# Interface mutations in a minibinder against a Streptomyces family I36 peptidase inhibitor

The target is a Streptomyces protein of peptidase inhibitor family I36, or possibly one domain of it. The binding site centres on an exposed β-strand, flanked by a small hydrophobic patch and loops bearing acidic and aromatic side chains.

Target sequence: MTSKRSKLSRTLAAVAITACSLFSASSTVAAQAGAPAAWECGEWSFCIYSGAGGTGSRLEMRDGVYDLGGVGGGVLDNNVHSVKNISGDAWCLYDYMGYEGLLTRIQDSYTGPISASIGEKVTSVQAC

Starting 76-residue minibinder: MEETFTYDVTFRGKRYLVHVRLRVEPDVYTIDLEVSGLDDANVEDLSDEEIRELFREFRRAYREHQLEILAFFRSQ

In silico complex, binder last:
Amino acid sequence: MTSKRSKLSRTLAAVAITACSLFSASSTVAAQAGAPAAWECGEWSFCIYSGAGGTGSRLEMRDGVYDLGGVGGGVLDNNVHSVKNISGDAWCLYDYMGYEGLLTRIQDSYTGPISASIGEKVTSVQAC
Amino acid sequence: MEETFTYDVTFRGKRYLVHVRLRVEPDVYTIDLEVSGLDDANVEDLSDEEIRELFREFRRAYREHQLEILAFFRSQ
């Protein structure tokens, strides 16, 4: 198993044992669907985001993408505004498909913004 | 939507399977790699760096797998 099984079995649901206060207001609050948290990124992955602060559309990857234009209708092509690198490797962002036109190199452990002048040009991405 | 592609890779005289797992969810796209041992190969015997080298060998041996990744995402 290459993943090292580092995916923790984190408790997904807080088990809130409330003392049974019997008076439940009967307002059925429409269940709020939980919005995705900012900066979500799989273990050992490099993640890119269309929004600032780890928000928006997300691609999480352990392998490169030859052409971002082919992912989600191009939602991340020329449209990367933040990144999170917890992969263990550096990752390179390129202007052209096919890993050409190096724009920047993201070191392992970097989490943060990409300047618009760089992120709005990215079309391919790979570990480097 | 999920898809898995599996590739047989020989690394340092032992055989492994590399699993490319692709997933599309609303606004979330995932490209994952996992490796498992074949026959008497045991992944727990590999260091993190050896696993990265195994992935590099996989990429060299199966260069066109990138086209399968792209084809999957384009079909979504």

All structures and outcomes here come from computational prediction, not measurement, and real binding may differ.

In the starting model, the binder's third strand pairs with the target's exposed strand through backbone hydrogen bonds to Arg58, Glu60 and Arg62. Binder Tyr29 and Phe73 meet the hydrophobic patch around target Val71. The binder's first helix faces target Trp44 and Asp89, and its second follows the target from Asp63 to Val71.

## The paired strand and adjoining helices

Step 1 introduces D27N and S36Y, which together are predicted to improve binding. In the loop before the third strand, binder Asn27 keeps the aspartate's hydrogen bonds to target Ser57 and the Arg58 backbone, and fits more closely against Ser57. Position 36, in the third strand, makes no lasting target contact before or after. Binder Ile51 and Phe55 also settle against target Trp44. Neither mutation can be credited alone, and both are carried forward.

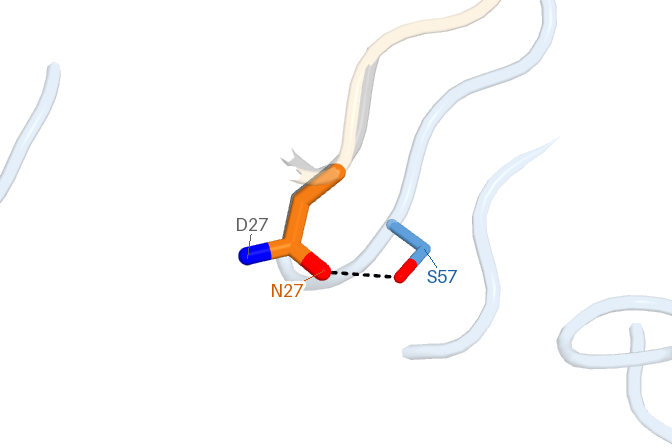
D27N beside target Ser57, with the old side chain in gray, the new one in orange and target residues in blue. These views use one predicted model apiece and draw its polar contacts as dashes; some don't hold up in repeat predictions, and the text doesn't count them.

Step 2 combines Y29L and F73I, and predicted affinity is much lower. Binder Tyr29 lies against target Leu59, Val71, Gly72 and Val75; leucine preserves the strand pairing but no longer reaches Gly72 or Val75. On the second helix, Ile73 only grazes target Val71, where phenylalanine rested, and the binder shifts. The smaller aliphatic side chains probably leave the patch poorly covered.

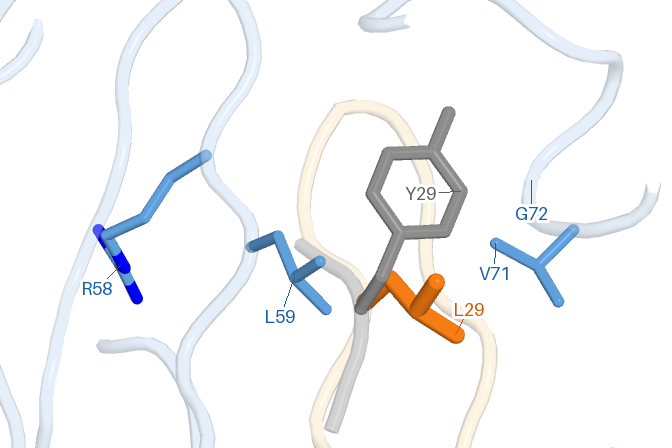
Y29L with target Arg58, Leu59, Val71 and Gly72, the old binder superimposed on the new pose.

In step 3, R52E and Q66H are predicted to be harmless, though without benefit. On the first helix, Glu52 stays against target Trp44 and trades contact with Gly88 for a salt bridge to Arg62. On the second, His66 reproduces glutamine's hydrogen bonds to target Asp63 and Tyr99. The binder moves and loses other contacts with Trp44, perhaps offsetting the salt bridge. Neutral changes such as these are not kept.

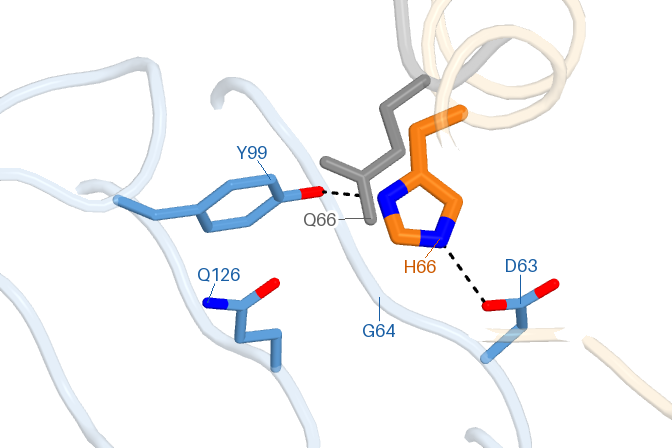
Q66H among target Asp63, Gly64, Tyr99 and Gln126.

V28T and I69A, in step 4, are predicted to impair binding severely. Binder Val28 rests against target Arg58 along the paired strands, while Ile69 on the second helix only brushes target Asp63 and Gly64. The variant cannot be placed reliably, so its contacts are unknown. Both mutations remove hydrophobic surface, which might support either the interface or the binder's fold.

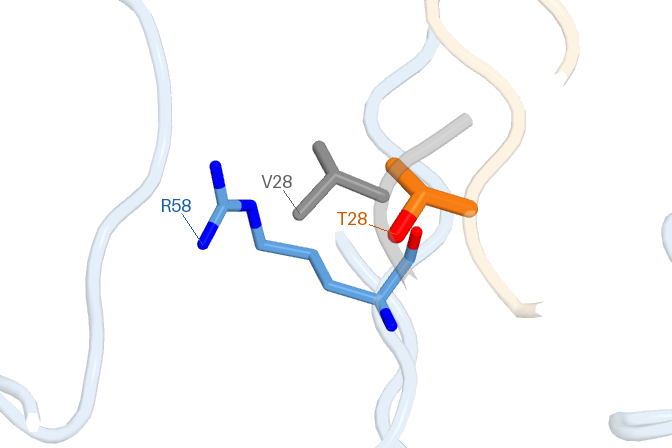
V28T near target Arg58, with the variant overlaid on the earlier design's pose.

Step 5 makes I51L and F55V in the first helix, a pair predicted to be harmful. Both original side chains lean on target Trp44. In the shifted complex, Leu51 meets target Leu8 instead, and Val55 scarcely reaches target Arg62. Reduced coverage of the tryptophan ring may account for the decline.

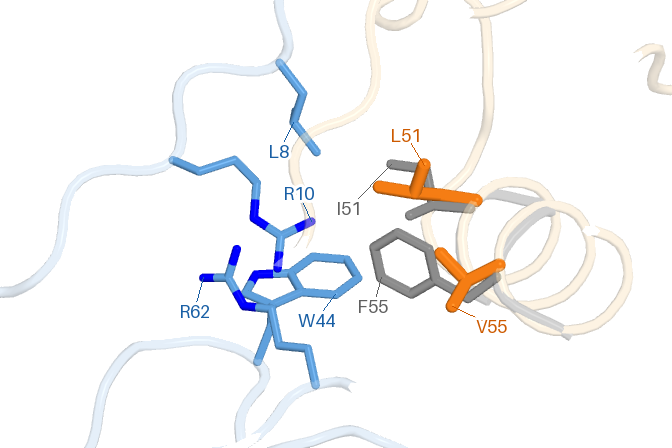
I51L and F55V with target Leu8, Arg10, Trp44 and Arg62, the old binder superimposed on the new pose.

## The hydrophobic patch around target Val71

With Y29F and R63Y in step 6, predicted affinity is essentially unchanged. Binder Phe29 retains the backbone hydrogen bonds and the contacts with target Leu59, Val71, Gly72 and Val75, suggesting that the tyrosine hydroxyl is dispensable. On the second helix, Arg63 has only a glancing contact with target Gln126, and Tyr63 has no persistent partner on the target.

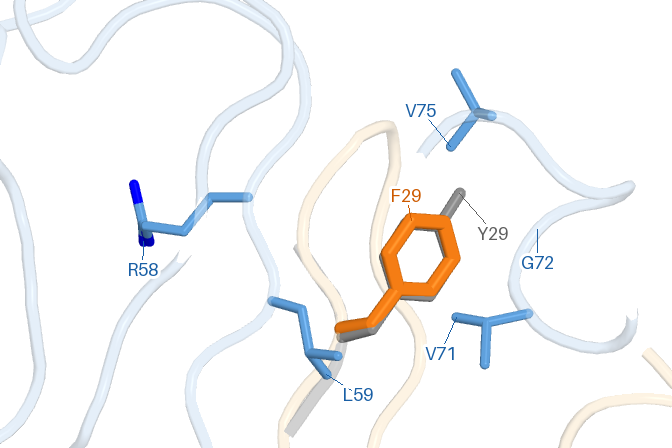
Y29F against target Arg58, Leu59, Val71, Gly72 and Val75.

Step 7 pairs Y29E with R74M and is predicted to be very harmful. No dependable model of the complex emerges, leaving only the old contacts as a guide. Glutamate at binder position 29 would bring a charge into the hydrophobic patch, and methionine could not replace the salt bridge from Arg74, on the second helix, to target Asp67. Either change could be costly.

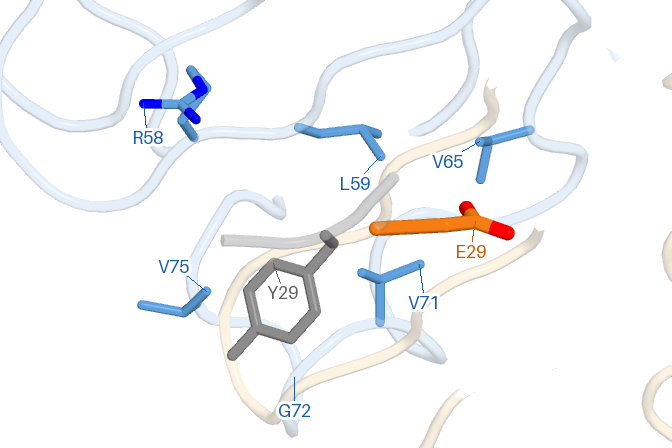
Y29E overlaid on the earlier design's pose, with target Arg58, Leu59, Val65, Val71, Gly72 and Val75.

In step 8, Y29H and R52Y lower predicted affinity sharply. The binder's placement is again uncertain. Histidine is smaller and more polar than a phenyl side chain, and probably suits target Leu59, Val71 and Val75 poorly. Replacing binder Arg52, which lay against target Trp44 and Gly88, may also contribute.

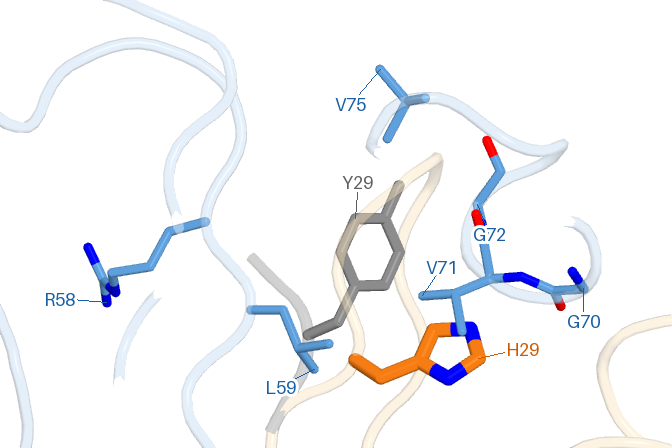
Y29H overlaid on the earlier design's pose, with target Arg58, Leu59, Gly70, Val71, Gly72 and Val75.

Step 9, Y29F with F73L, is predicted to impair binding greatly. Binder Phe29 keeps the tyrosine's contacts, but Leu73 only skims target Gly70 and Val71. The binder shifts, and its Ile51 and Phe55 leave target Trp44. Because Y29F is tolerated in step 6, F73L is the likelier cause: leucine, like isoleucine, seems unable to substitute for the ring against Val71.

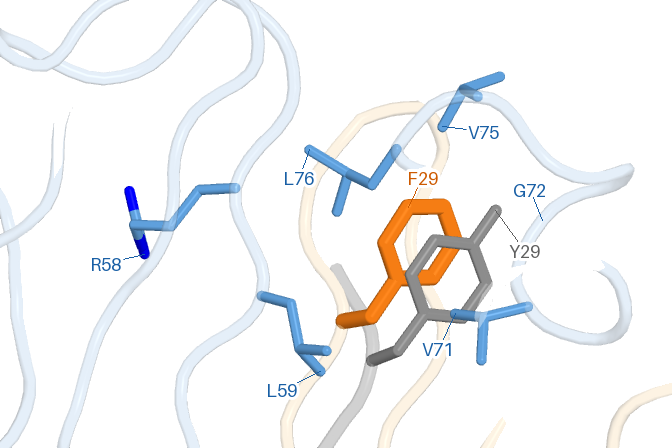
Y29F with target Arg58, Leu59, Val71, Gly72, Val75 and Leu76.

## The helix faces near target Trp44 and Tyr66

R52L and L67E, in step 10, are predicted to be neutral. Binder Leu52 keeps the contact with target Trp44 but not Gly88, and Glu67 on the second helix lies against target Tyr66 as leucine did. The binder repositions, gaining contacts near the target's N-terminus and losing some along the paired strand. The step 1 variant remains the best design so far.

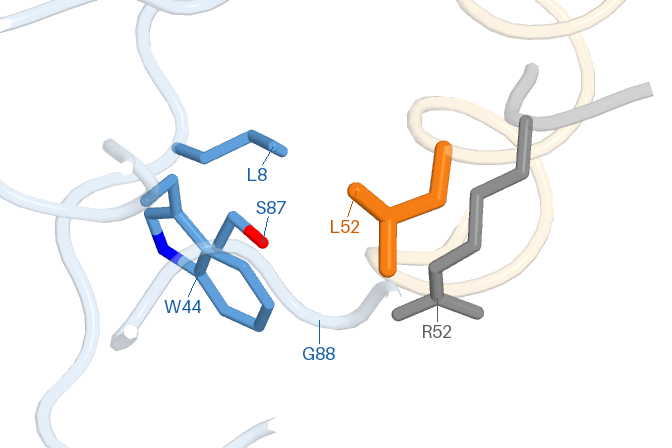
R52L near target Leu8, Trp44, Ser87 and Gly88.

Step 11 places L70Q and F73W in the second helix, and predicted affinity is lower. Binder Gln70 adds a hydrogen bond to the backbone of target Asp67 but gives up leucine's contact with Gly70. Trp73 still reaches target Val71, yet the pose changes and binder Ile31 parts from target Leu59. The bulkier ring or the more polar residue at position 70 may disturb the fit.

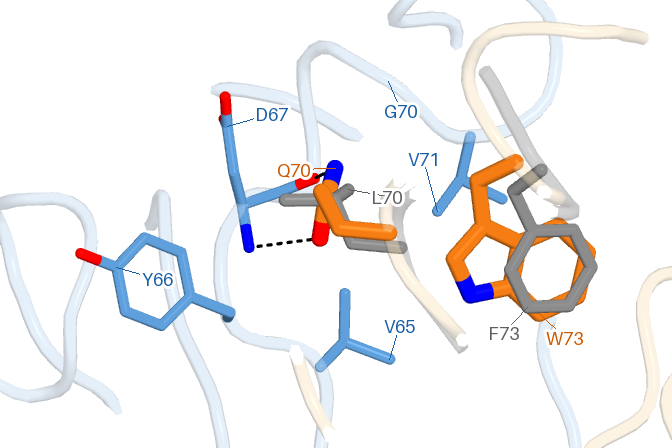
L70Q and F73W beside target Val65, Tyr66, Asp67, Gly70 and Val71.

In step 12, F5L and R52L are predicted to be helpful. Position 5, in the binder's first strand, has no stable target contact with either side chain. Leu52 again keeps target Trp44 and releases Gly88. As the binder shifts, its His65 and Ile69 close against target Asp63, while Ile51 and Phe55 leave Trp44, so those contacts are evidently not essential. Leucine is a reasonable partner for an indole ring, but R52L brings no gain alongside L67E, and the contacts do not settle which mutation matters. Both are carried forward into the best design so far.

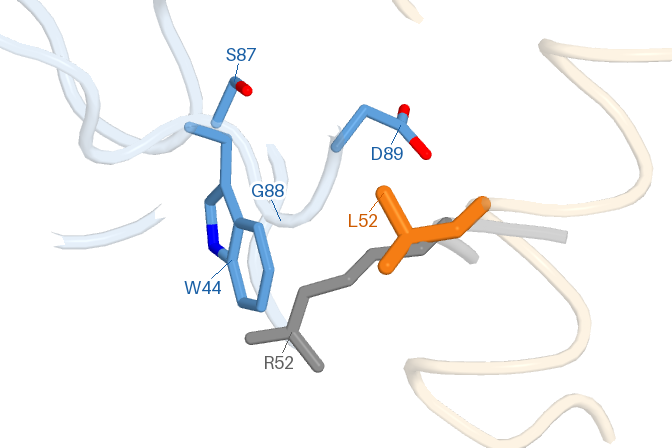
R52L near target Trp44, Ser87, Gly88 and Asp89.

## The target's Asp63 loop and the interface rim

Step 13 applies Y29F and H65R, with little effect on predicted affinity. Binder Phe29 again matches tyrosine. On the second helix, Arg65 replaces histidine's hydrogen bond and close fit against target Asp63 with a salt bridge, and binder Arg59 also pairs with that aspartate. The cost of stripping water from these charges may cancel their attraction.

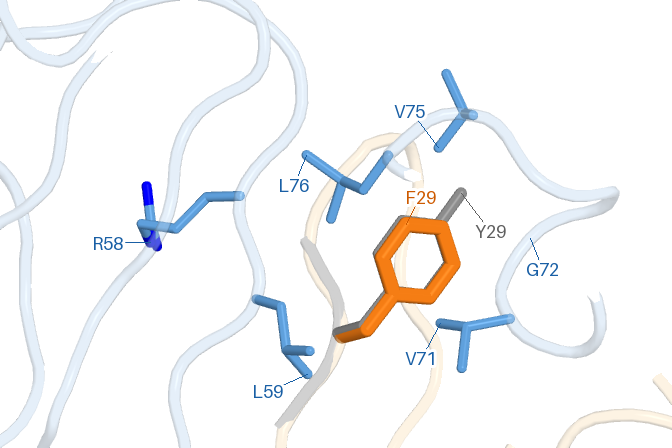
Y29F among target Arg58, Leu59, Val71, Gly72, Val75 and Leu76.

H65R and L67Y, in step 14, are predicted to be harmless but no improvement. Binder Arg65 and Arg59 again form salt bridges with target Asp63, and Tyr67 reaches target Tyr66, which Leu67 no longer contacts in the best design so far. The pose shifts, however, and binder Gln66 loses its hydrogen bond to Asp63 while Arg59 loses its salt bridge to target Asp89. Gains and losses appear to balance.

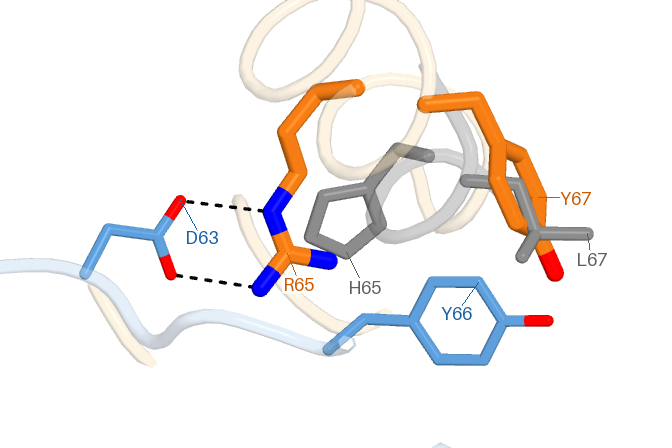
H65R and L67Y with target Asp63 and Tyr66.

Step 15 introduces the loop mutations V43T and L46D, which are predicted to impair binding. Binder Val43 has a faint contact with target Lys4 that threonine lacks, and position 46 does not engage the target in either form. The contacts do not explain the loss; the hydrophobic residues may help stabilize the binder's own loop.

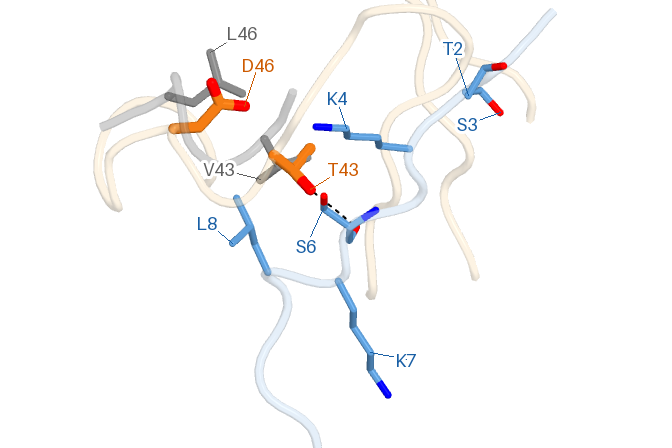
V43T and L46D with target Thr2, Ser3, Lys4, Ser6, Lys7 and Leu8.

In step 16, N27Y and Q66H leave predicted affinity about level. Binder Tyr27 loses the interactions with target Ser57 but keeps the backbone hydrogen bond to Arg58. His66 again preserves the hydrogen bonds to target Asp63 and Tyr99, and adds contact with Gly64. The Ser57 contact therefore seems expendable, at least in this combination.

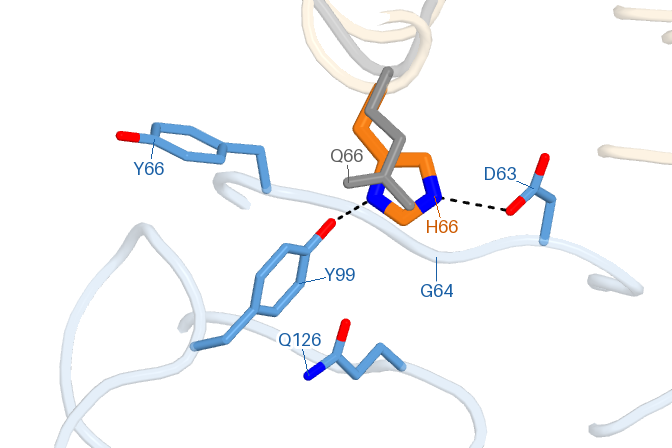
Q66H among target Asp63, Gly64, Tyr66, Tyr99 and Gln126.

Step 17 combines V9H with H65R and is predicted to make no appreciable difference. Position 9, in the binder's first strand, stays out of the interface. The salt bridges from Arg65 and Arg59 to target Asp63 recur, but binder Gln66 loses its hydrogen bond to that residue and Ile69 draws away from it. Arginine seems to rearrange the interactions there without net gain.

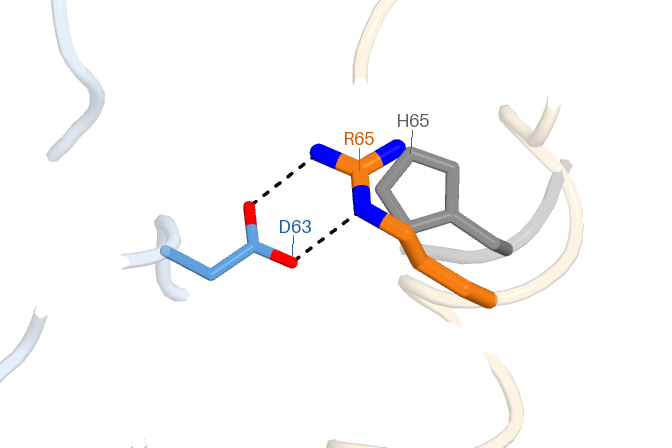
H65R beside target Asp63.

## The interface as a whole

The best design overall is that of step 12. It carries F5L, D27N, S36Y and R52L, has a confidently modelled interface and is predicted to bind better than the starting design. In this model, binder Tyr36 also reaches target Leu8.

Final sequence: MEETLTYDVTFRGKRYLVHVRLRVEPNVYTIDLEVYGLDDANVEDLSDEEILELFREFRRAYREHQLEILAFFRSQ

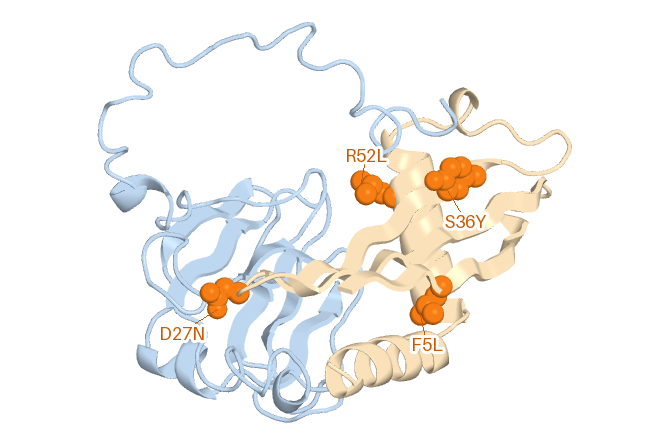
The final complex, with the target in pale blue, the binder in pale orange and side chains that differ from the start as orange spheres.

The predictions favor a binder whose residues 27 to 33 run along the target's exposed strand and hydrogen-bond to its backbone, with hydrophobic Ile31 against target Leu59 and Met61. The clearest preference is for aromatic cover of the patch around target Val71: tyrosine or phenylalanine at binder position 29, and phenylalanine at 73. Beside these, the favored designs retain Leu70 and the salt bridge from Arg74 to target Asp67.

Near target Asp63 and Tyr99, several hydrogen-bond donors are accepted: histidine or arginine at binder position 65, and glutamine or histidine at 66. Position 52 tolerates varied side chains that reach target Trp44, with leucine in the best design, where Arg56 and Arg59 pair with target Asp89. Additional salt bridges to Asp63 bring no predicted gain.

Because the mutations come in pairs, individual liabilities are inferred. The predictions weigh most heavily against charged, more polar or aliphatic replacements at binder position 29, aliphatic ones at 73, and joint loss of Val28 and Ile69. They also disfavor Gln70 with Trp73, Leu51 with Val55, and polar replacement of Val43 and Leu46, even though that loop hardly meets the target.